# Mutating an antibody Fv against an archaeal thioredoxin

Target, thioredoxin from Archaea (residues written without a prefix): MIPLISPENIKKEERHRVFVWFTSPGCVPCRNLEPVMLRLYYHWRKKVDFLRISVDEYPEFAQENDITSVPTLVYYKDGKEVGRLDGIIKAEDIERLLKA

Starting Fv (heavy chain H: and light chain L:, each numbered sequentially): VH: QVQLQQSGAELVKPGASVKLSCKASGYNFKLLIIQWVKQRPGQGLEWIGEIFPIFALTNYNQKFKGKATLTVDTSSSTAYMQLSSLTSEDSAVYYCANLNNYSAYWGQGTTLTVSS VL: DVVMTQTPLSLPVSLGDQASISCRSSQSLLSSNGNTALHWYLQKPGQSPKLLIYKVSNRASGVPDRFSGSGSGTDFTLKISRVEAEDLGVYFCSQLSFDPDTFGGGTKLEIK

Folding the sequences together gives this model.
Amino acid sequence: MIPLISPENIKKEERHRVFVWFTSPGCVPCRNLEPVMLRLYYHWRKKVDFLRISVDEYPEFAQENDITSVPTLVYYKDGKEVGRLDGIIKAEDIERLLKA
Amino acid sequence: QVQLQQSGAELVKPGASVKLSCKASGYNFKLLIIQWVKQRPGQGLEWIGEIFPIFALTNYNQKFKGKATLTVDTSSSTAYMQLSSLTSEDSAVYYCANLNNYSAYWGQGTTLTVSS
Amino acid sequence: DVVMTQTPLSLPVSLGDQASISCRSSQSLLSSNGNTALHWYLQKPGQSPKLLIYKVSNRASGVPDRFSGSGSGTDFTLKISRVEAEDLGVYFCSQLSFDPDTFGGGTKLEIK
């Protein structure tokens, strides 16, 4: 289970490694990415917090962070963005980002 | 909102097998990692294993390999645990659960009594 | 396996007292990426466990602020600042950092 949450959860002190999946309701590419995300979640969940944020519920946050499309994946270390993926997203690209 | 409804109490004889069920609702079943936990008085809680329905992936505590078998039926949103070669040591309350680093959902438990 | 040791096994209190429960792990729960998956549960009589504290110190939704968690490495503490009747039951710590997941033996919080 990857929780759908509000953006303040990204920078909580207990969240040292956070992988955020920006989605919207009815996003077909988001649904198609879900099996890949869930497989990565299963293998990485003890090391990295996986969170999902709805751009429809938080449009100002999405705009402020340059989230111009969904799905967009952003990786944070101790509250700082270290990389992101959008467009055509493959599992190997995500795994490369998680290892950074 | 995840709800886990477990099957009723079981009274079985040593040497038999039993299949316990856990019906999930309130979330997409394929996406729920379902764990099973044994609770005996004085023994505390023991993690048995887990199943991730979308991939049919299982992970077992080594202690329970050969004792427990985890399966799912996605059409009924139900997870199953079969316990084989029952002994009195298997008498316990068994929970299904979805446990993670930020939330936890537990079934109500199923009491299994193995009586000679 | 990571062994989780709780003390005390039984903790008799009067309502309004502060209560403190200790959990010690057989190895450090601080992973190389900084996560510590140490959680606390309360199991009331006849009920399944319920999450109180996740990742050492974070209260789960709906948990009153009289509950607090602290610790690091191998030593962790759950504190209840003013015990209420609804707090009675068995408290468990757990670790999800290492396979298999393991639980403490429990601490029964009960009235003197």

All structures and binding outcomes here were computed, and none was tested by experiment.

## 1. H:Leu31Tyr + L:Leu96Ala

The predicted verdict on H:Leu31Tyr + L:Leu96Ala was essentially unchanged binding, so the starting design remained the reference. In CDR-H1, the larger tyrosine kept the leucine's contact with target Leu38 and also reached Glu34. In CDR-L3, alanine preserved the backbone hydrogen bond to Lys46, which needs no particular side chain.

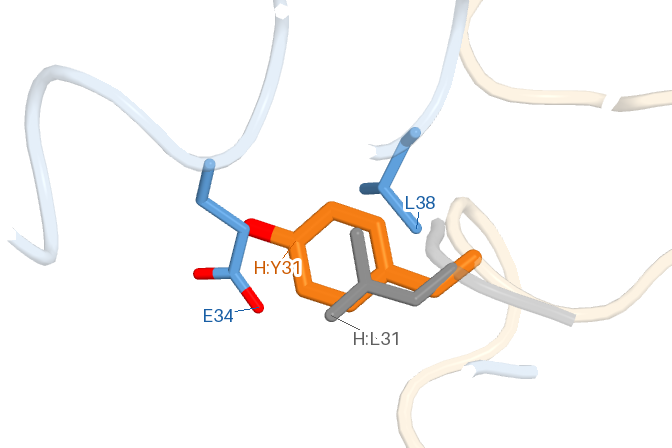
H:Leu31Tyr beside Glu34 and Leu38, with the old side chain gray, the new one orange and target residues blue. Only one of the repeated predictions is pictured each time, with dashes for its possible hydrogen bonds; a bond that most other predictions lack is treated as absent in the text.

## 2. H:Leu31Phe + H:Ile33Thr

Under H:Leu31Phe + H:Ile33Thr, the modelled interaction was about the same, and the reference stood. Phenylalanine lay against Met1 as well as Leu38, but the smaller, more polar threonine only grazed Tyr42, where isoleucine had rested. CDR-L1 also gained contacts with Arg17 and Lys46. Gains and losses may have cancelled.

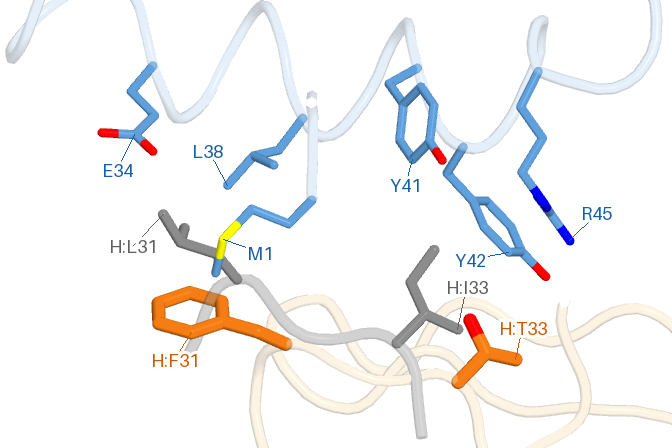
H:Leu31Phe + H:Ile33Thr near Met1, Leu38 and Tyr42.

## 3. H:Ile33Trp + H:Phe55Val

The model suggested that H:Ile33Trp + H:Phe55Val left affinity lower than before, and the pair was dropped. H:Ile33 had lain against Tyr42, and H:Phe55 of CDR-H2 across Pro35, Leu38 and Arg39. The Fv shifted, leaving the replacements merely brushing Ile10 and Tyr58, and H:Glu50 lost Tyr42. Either change in size could have unsettled the fit against this helical face.

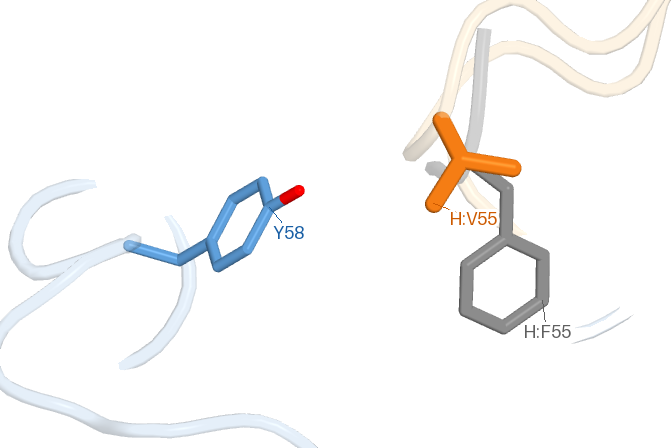
H:Phe55Val near Tyr58, with the old binder superimposed on the new pose.

## 4. L:Asn33Tyr + L:Leu96Glu

The predicted interface after L:Asn33Tyr + L:Leu96Glu was plausibly more stable, and this mutant became the reference. In CDR-L1, asparagine had touched only Lys47, whereas tyrosine spread across Arg17, Trp44 and Lys47. An aromatic ring suits both tryptophan and the long stems of basic residues. L:Glu96 gave up the backbone bond to Lys46 and had little contact with it, while H:Asn101 gained a hydrogen bond to the Arg45 backbone. Neither mutation was tested alone.

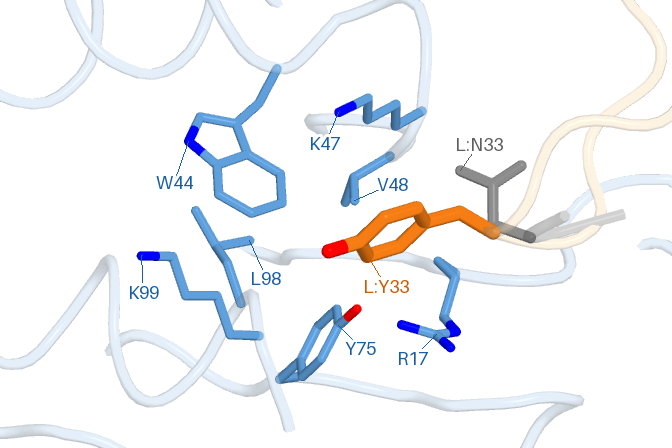
L:Asn33Tyr among Arg17, Trp44 and Lys47.

## 5. H:Leu31Tyr

H:Leu31Tyr was worth a look because it improved predicted binding, and it was carried forward. The tyrosine retained contact with Leu38 and now hydrogen-bonded to Glu34, which leucine's side chain cannot do. In CDR-H3, H:Tyr102 moved from Met1 and Pro3 to Arg15 and Asp49, and H:Asn101 lost its bond to Arg45. Mutant 1 had carried the same tyrosine without the Glu34 bond or any gain, so the benefit seemed to depend on its surroundings.

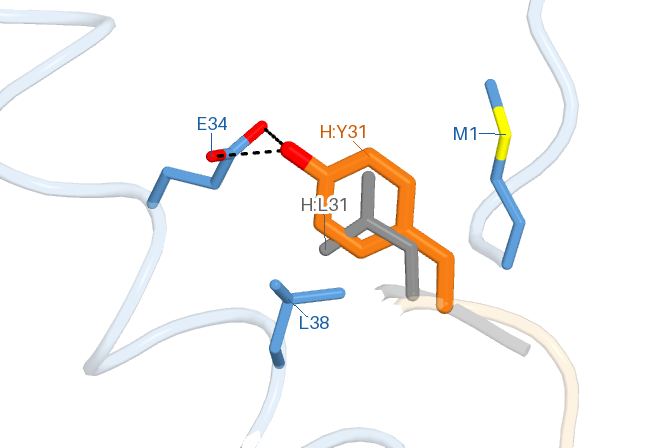
H:Leu31Tyr beside Met1, Glu34 and Leu38.

## 6. H:Phe55Ile

The predicted verdict on H:Phe55Ile was reduced binding, and phenylalanine was kept. Isoleucine held on to Arg39 but let go of Pro35 and Leu38. Its neighbours H:Phe52 and H:Ile54 picked up Tyr41 and Leu38, while H:Tyr102 lost Arg15 and Asp49. A branched hydrophobic side chain apparently could not cover the helix as the flat ring had.

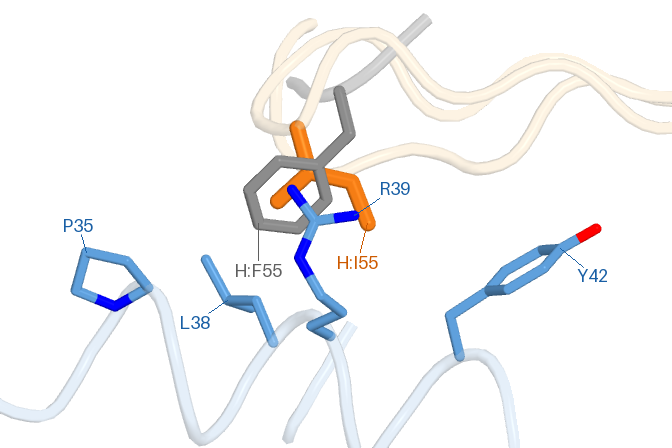
H:Phe55Ile facing Pro35, Leu38 and Arg39.

## 7. H:Tyr27Leu + H:Phe55Arg

Under H:Tyr27Leu + H:Phe55Arg, the modelled interaction was strongly disfavoured, so the reference stood. Leucine preserved the CDR-H1 contact with Met1. Arginine, however, traded the ring's packing for a positive charge close to Arg39, and the hydrogen bonds from H:Glu50 to Tyr42 and from L:Tyr54 to Glu14 disappeared. Repulsion was a likely contributor, though the pairing left that unproven.

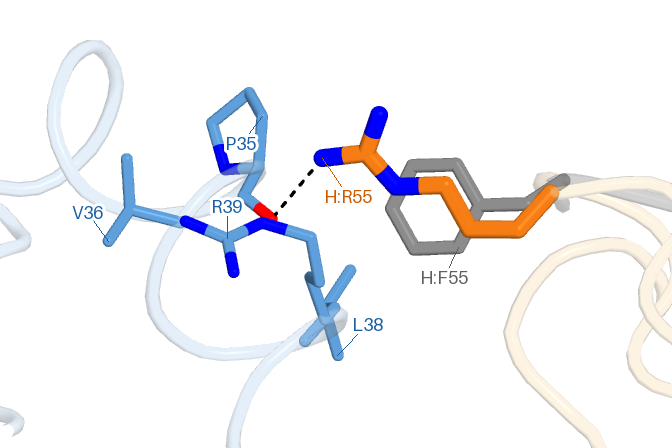
H:Phe55Arg near Pro35, Leu38 and Arg39.

## 8. H:Thr58Leu + L:Lys55Asn

The model suggested that H:Thr58Leu + L:Lys55Asn lowered affinity, and neither was kept. H:58 only skimmed Tyr42 with either side chain. L:Lys55, in CDR-L2, had formed a salt bridge with Asp49, lain along Glu14 and hydrogen-bonded to its backbone. The short, neutral asparagine kept just a faint touch on Glu14. That loss probably outweighed new CDR-H3 contacts with Pro3, Arg45 and Asp49.

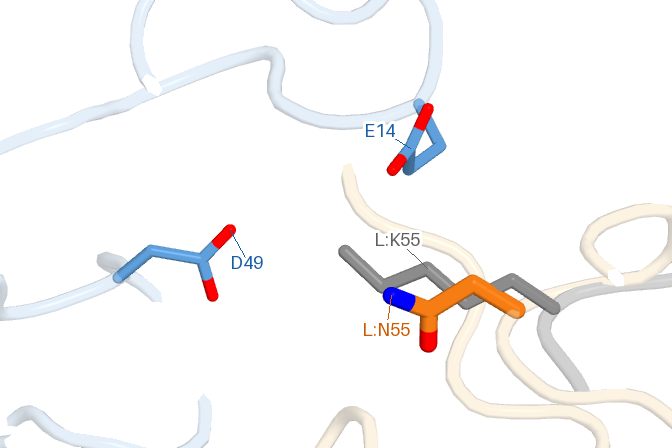
L:Lys55Asn beside Glu14 and Asp49.

## 9. L:Lys55Glu

The predicted interface after L:Lys55Glu was plausibly less stable, and lysine stayed. The reversal replaced the salt bridge with a negative charge next to Asp49. Hydrogen bonds from L:Tyr54 to Glu14 and from L:Asn35 to the Lys47 backbone also went, although CDR-H3 made the same gains as in mutant 8. Both results suggested that this acidic spot preferred a positive partner.

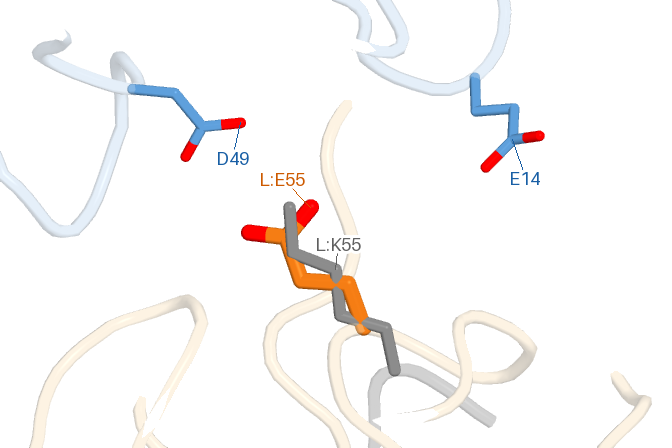
L:Lys55Glu beside Glu14 and Asp49.

## 10. H:Phe55Gly

H:Phe55Gly was notable because it greatly impaired predicted binding, and it was discarded. With no side chain, the position had no lasting contact with Pro35, Leu38, Arg39 or any other target residue. The drop exceeded that for isoleucine, consistent with partial cover of the helix being better than none. Glycine may also have loosened the loop.

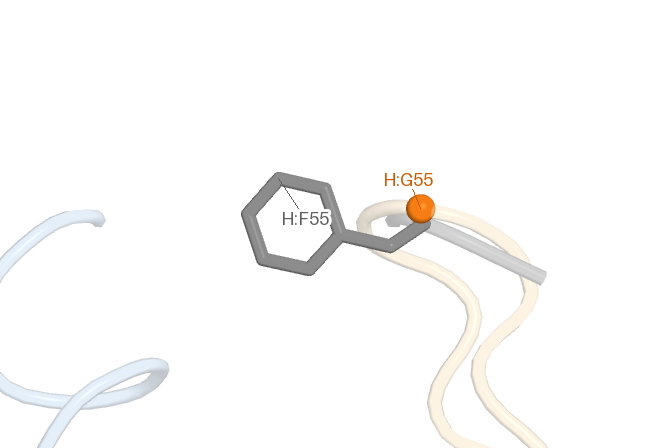
H:Phe55Gly, with the old binder superimposed on the new pose and no target residue near enough to draw.

## 11. H:Phe55Val + H:Tyr102Val

The predicted verdict on H:Phe55Val + H:Tyr102Val was much reduced binding, leaving the reference in place. H:Val55 reached only Arg39, with H:Ile54 taking up Leu38. H:Val102, short and lacking a hydroxyl, kept neither the tyrosine's packing against Arg15 and Asp49 nor its hydrogen bond to Asp49. L:Lys55 also lost its bond to the Glu14 backbone. The cost of each missing ring could not be separated.

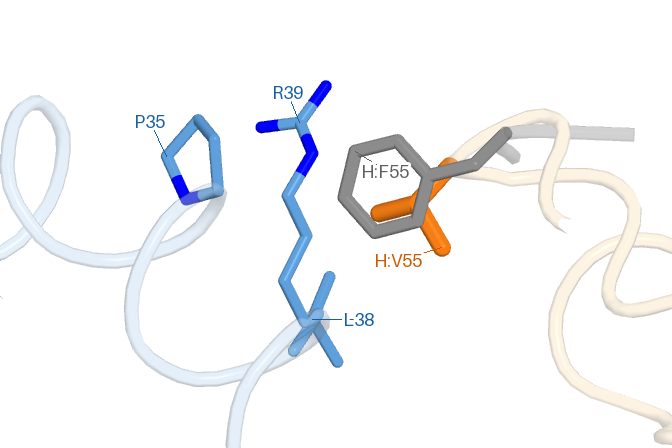
H:Phe55Val facing Pro35, Leu38 and Arg39.

## 12. H:Phe55Trp

Under H:Phe55Trp, the modelled interaction was disfavoured, and the mutation was dropped. Tryptophan covered Leu38 and Arg39 but missed Pro35. Elsewhere, H:Glu50 lost Tyr42, H:Tyr102 exchanged Arg15 for Pro3, and L:Lys55 came close to the like-charged Arg15. Aromatic character was apparently not enough, and the bulkier ring may have disturbed how the Fv sat.

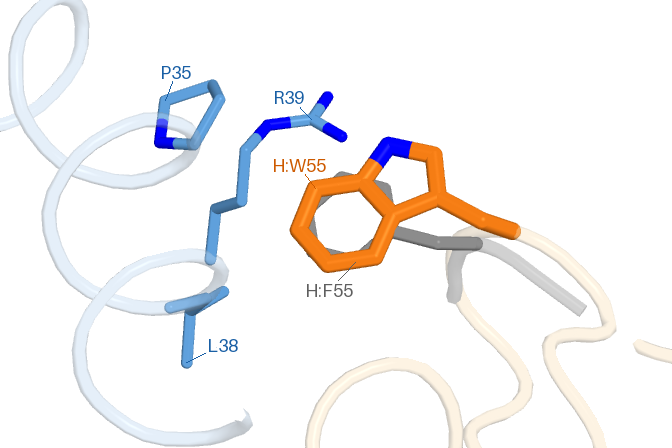
H:Phe55Trp facing Pro35, Leu38 and Arg39.

## 13. H:Phe55Ser + L:Asp99Gly

The model suggested that H:Phe55Ser + L:Asp99Gly left affinity far lower, and the reference was retained. The small, polar serine lost all of the ring's contacts, while glycine removed a CDR-L3 salt bridge to Lys46. Hydrogen bonds from H:Glu50 to Tyr42 and from H:Tyr102 to Asp49 went too. Since mutant 10 had fallen steeply from losing the ring alone, this result said little about L:Asp99.

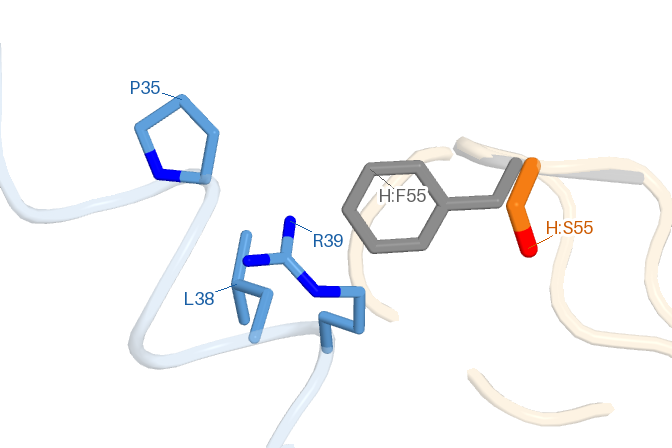
H:Phe55Ser facing Pro35, Leu38 and Arg39.

## 14. H:Glu50Thr + H:Tyr102Pro

The predicted interface after H:Glu50Thr + H:Tyr102Pro was plausibly much less stable, and both were set aside. In CDR-H2, threonine still hydrogen-bonded to Tyr42 but lost the glutamate's packing there and its salt bridge with Arg45. Proline abandoned Arg15 and Asp49 and may have distorted CDR-H3. The bonds from H:Tyr31 to Glu34 and from L:Lys55 to the Glu14 backbone also broke. Either mutation could have dominated.

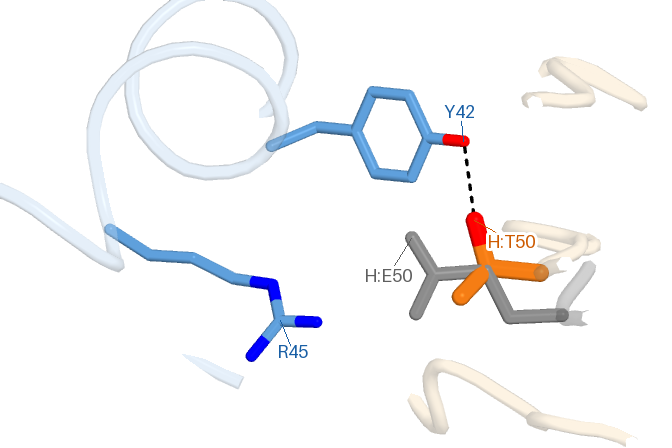
H:Glu50Thr beside Tyr42 and Arg45.

## 15. L:Tyr33Thr

L:Tyr33Thr merited attention because it sharply weakened predicted binding, so tyrosine stayed. The ring's packing across Arg17, Trp44 and Lys47 gave way to a backbone hydrogen bond with Arg17. The heavy chain gained contacts with Pro3, Tyr41 and Arg45 but lost its bonds to Glu34 and Asp49. Threonine seemed too small to span this patch.

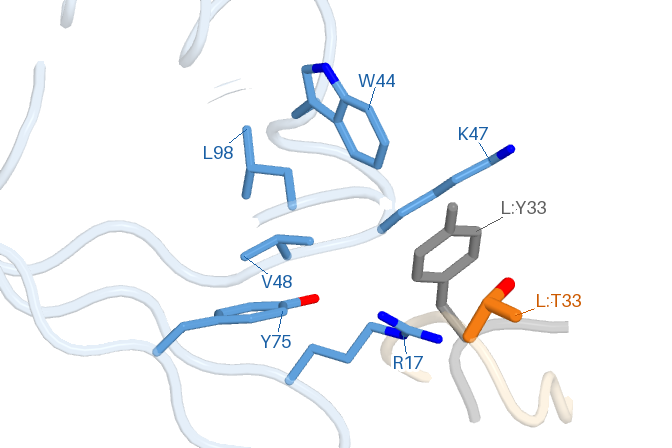
L:Tyr33Thr among Arg17, Trp44 and Lys47.

## 16. L:Tyr33Met

The predicted verdict on L:Tyr33Met was greatly reduced binding, and the reference held. Methionine reached the same target residues as tyrosine, so the local contacts did not explain the drop. CDR-H3 rearranged much as in mutant 15, with H:Tyr102 leaving Arg15 and Asp49. Reach alone seemed insufficient, and the rigid, flat ring may have mattered.

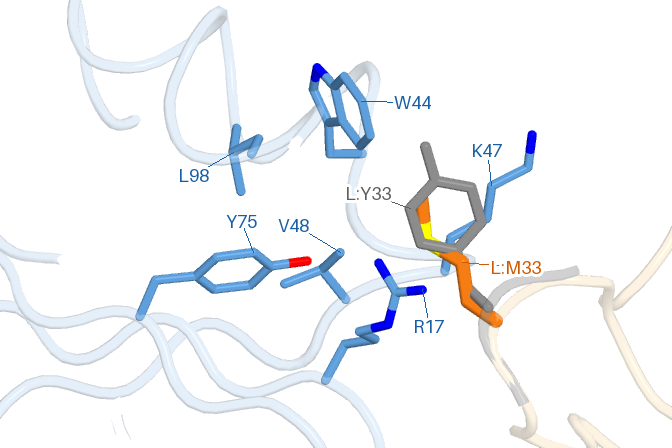
L:Tyr33Met among Arg17, Trp44 and Lys47.

## 17. H:Glu50Arg + L:Tyr54Ile

Under H:Glu50Arg + L:Tyr54Ile, the modelled interaction was heavily disfavoured, and the pair was dropped. Arginine replaced the contacts with Tyr42 and Arg45 with a positive charge near Arg45 and Lys46. Isoleucine, at a framework position, lost the tyrosine's hydrogen bond and packing with Glu14. The Fv moved, pulling H:Ile33 off Tyr42 and Arg45. Repulsion and the lost Glu14 contact could both have contributed.

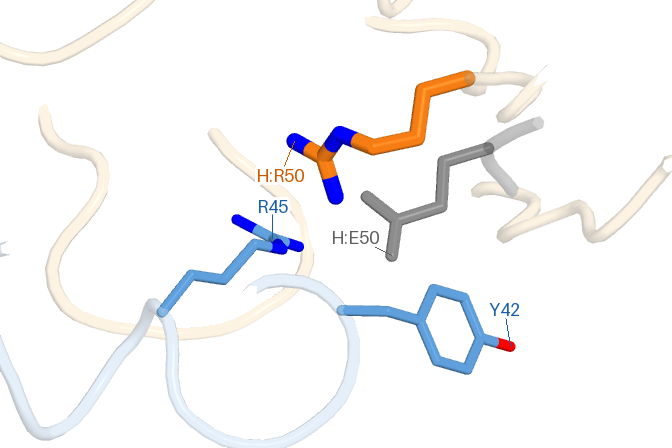
H:Glu50Arg beside Tyr42 and Arg45.

## 18. H:Asn100Glu + L:Ala37Leu

The model suggested that H:Asn100Glu + L:Ala37Leu left affinity higher than before, making this mutant the reference. Neither original residue had made a persistent target contact. In CDR-H3, the longer glutamate hydrogen-bonded to Tyr41 and the Met1 backbone, and neighbouring H:Asn101 engaged both, along with Pro3. In CDR-L1, leucine rested against Lys46, whose hydrocarbon stem suits a nonpolar partner. H:Tyr102 lost Arg15 and L:Asp99 lost its salt bridge to Lys46, although L:Glu96 now formed one. The gain could be credited only to the pair.

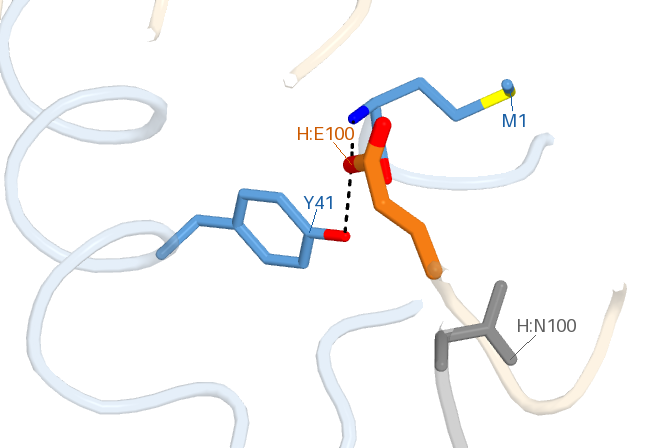
H:Asn100Glu beside Met1 and Tyr41.

## The best design and what the target favoured

Mutant 18 was the best overall, with a confidently modelled interface and far better predicted binding than the start. It carried H:Leu31Tyr + H:Asn100Glu + L:Asn33Tyr + L:Ala37Leu + L:Leu96Glu.

Final Fv: VH: QVQLQQSGAELVKPGASVKLSCKASGYNFKYLIIQWVKQRPGQGLEWIGEIFPIFALTNYNQKFKGKATLTVDTSSSTAYMQLSSLTSEDSAVYYCANLENYSAYWGQGTTLTVSS VL: DVVMTQTPLSLPVSLGDQASISCRSSQSLLSSYGNTLLHWYLQKPGQSPKLLIYKVSNRASGVPDRFSGSGSGTDFTLKISRVEAEDLGVYFCSQESFDPDTFGGGTKLEIK

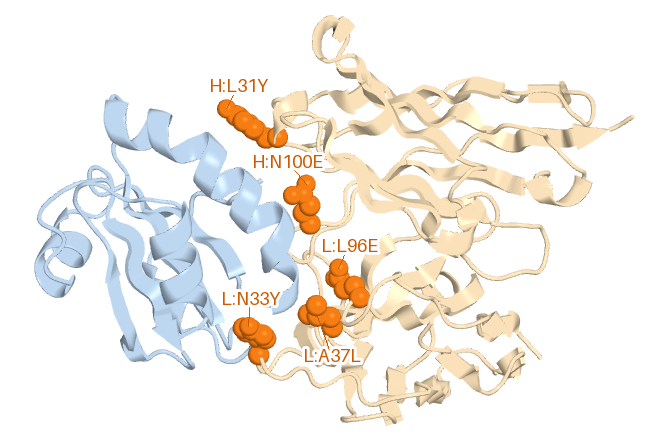
The final complex, with the target pale blue, the binder pale orange and side chains that differ from the start as orange spheres.

The predictions favoured well-fitted aromatic rings: phenylalanine at H:55 over Pro35, Leu38 and Arg39, tyrosine at L:33 over Arg17, Trp44 and Lys47, and tyrosine at H:31 where it could bond to Glu34. Hydrophobic H:Ile33, H:Phe52 and H:Leu57 surrounded Tyr42, though none was tested alone.

They also favoured complementary charge, most directly lysine at L:55 against Glu14 and Asp49. The best design placed H:Glu50 against Arg45, and L:Glu96 and L:Asp101 against Lys46, with L:Leu37 alongside. Its hydrogen bonds from H:Glu100 to Met1 and Tyr41, H:Tyr102 to Asp49 and L:Tyr54 to Glu14 were supported only by paired mutations.

The changes to avoid, by these predictions, were shrinking or enlarging H:Phe55, replacing L:Tyr33 with a small or flexible side chain, and putting like charges beside Arg39, Arg45, Lys46 or Asp49.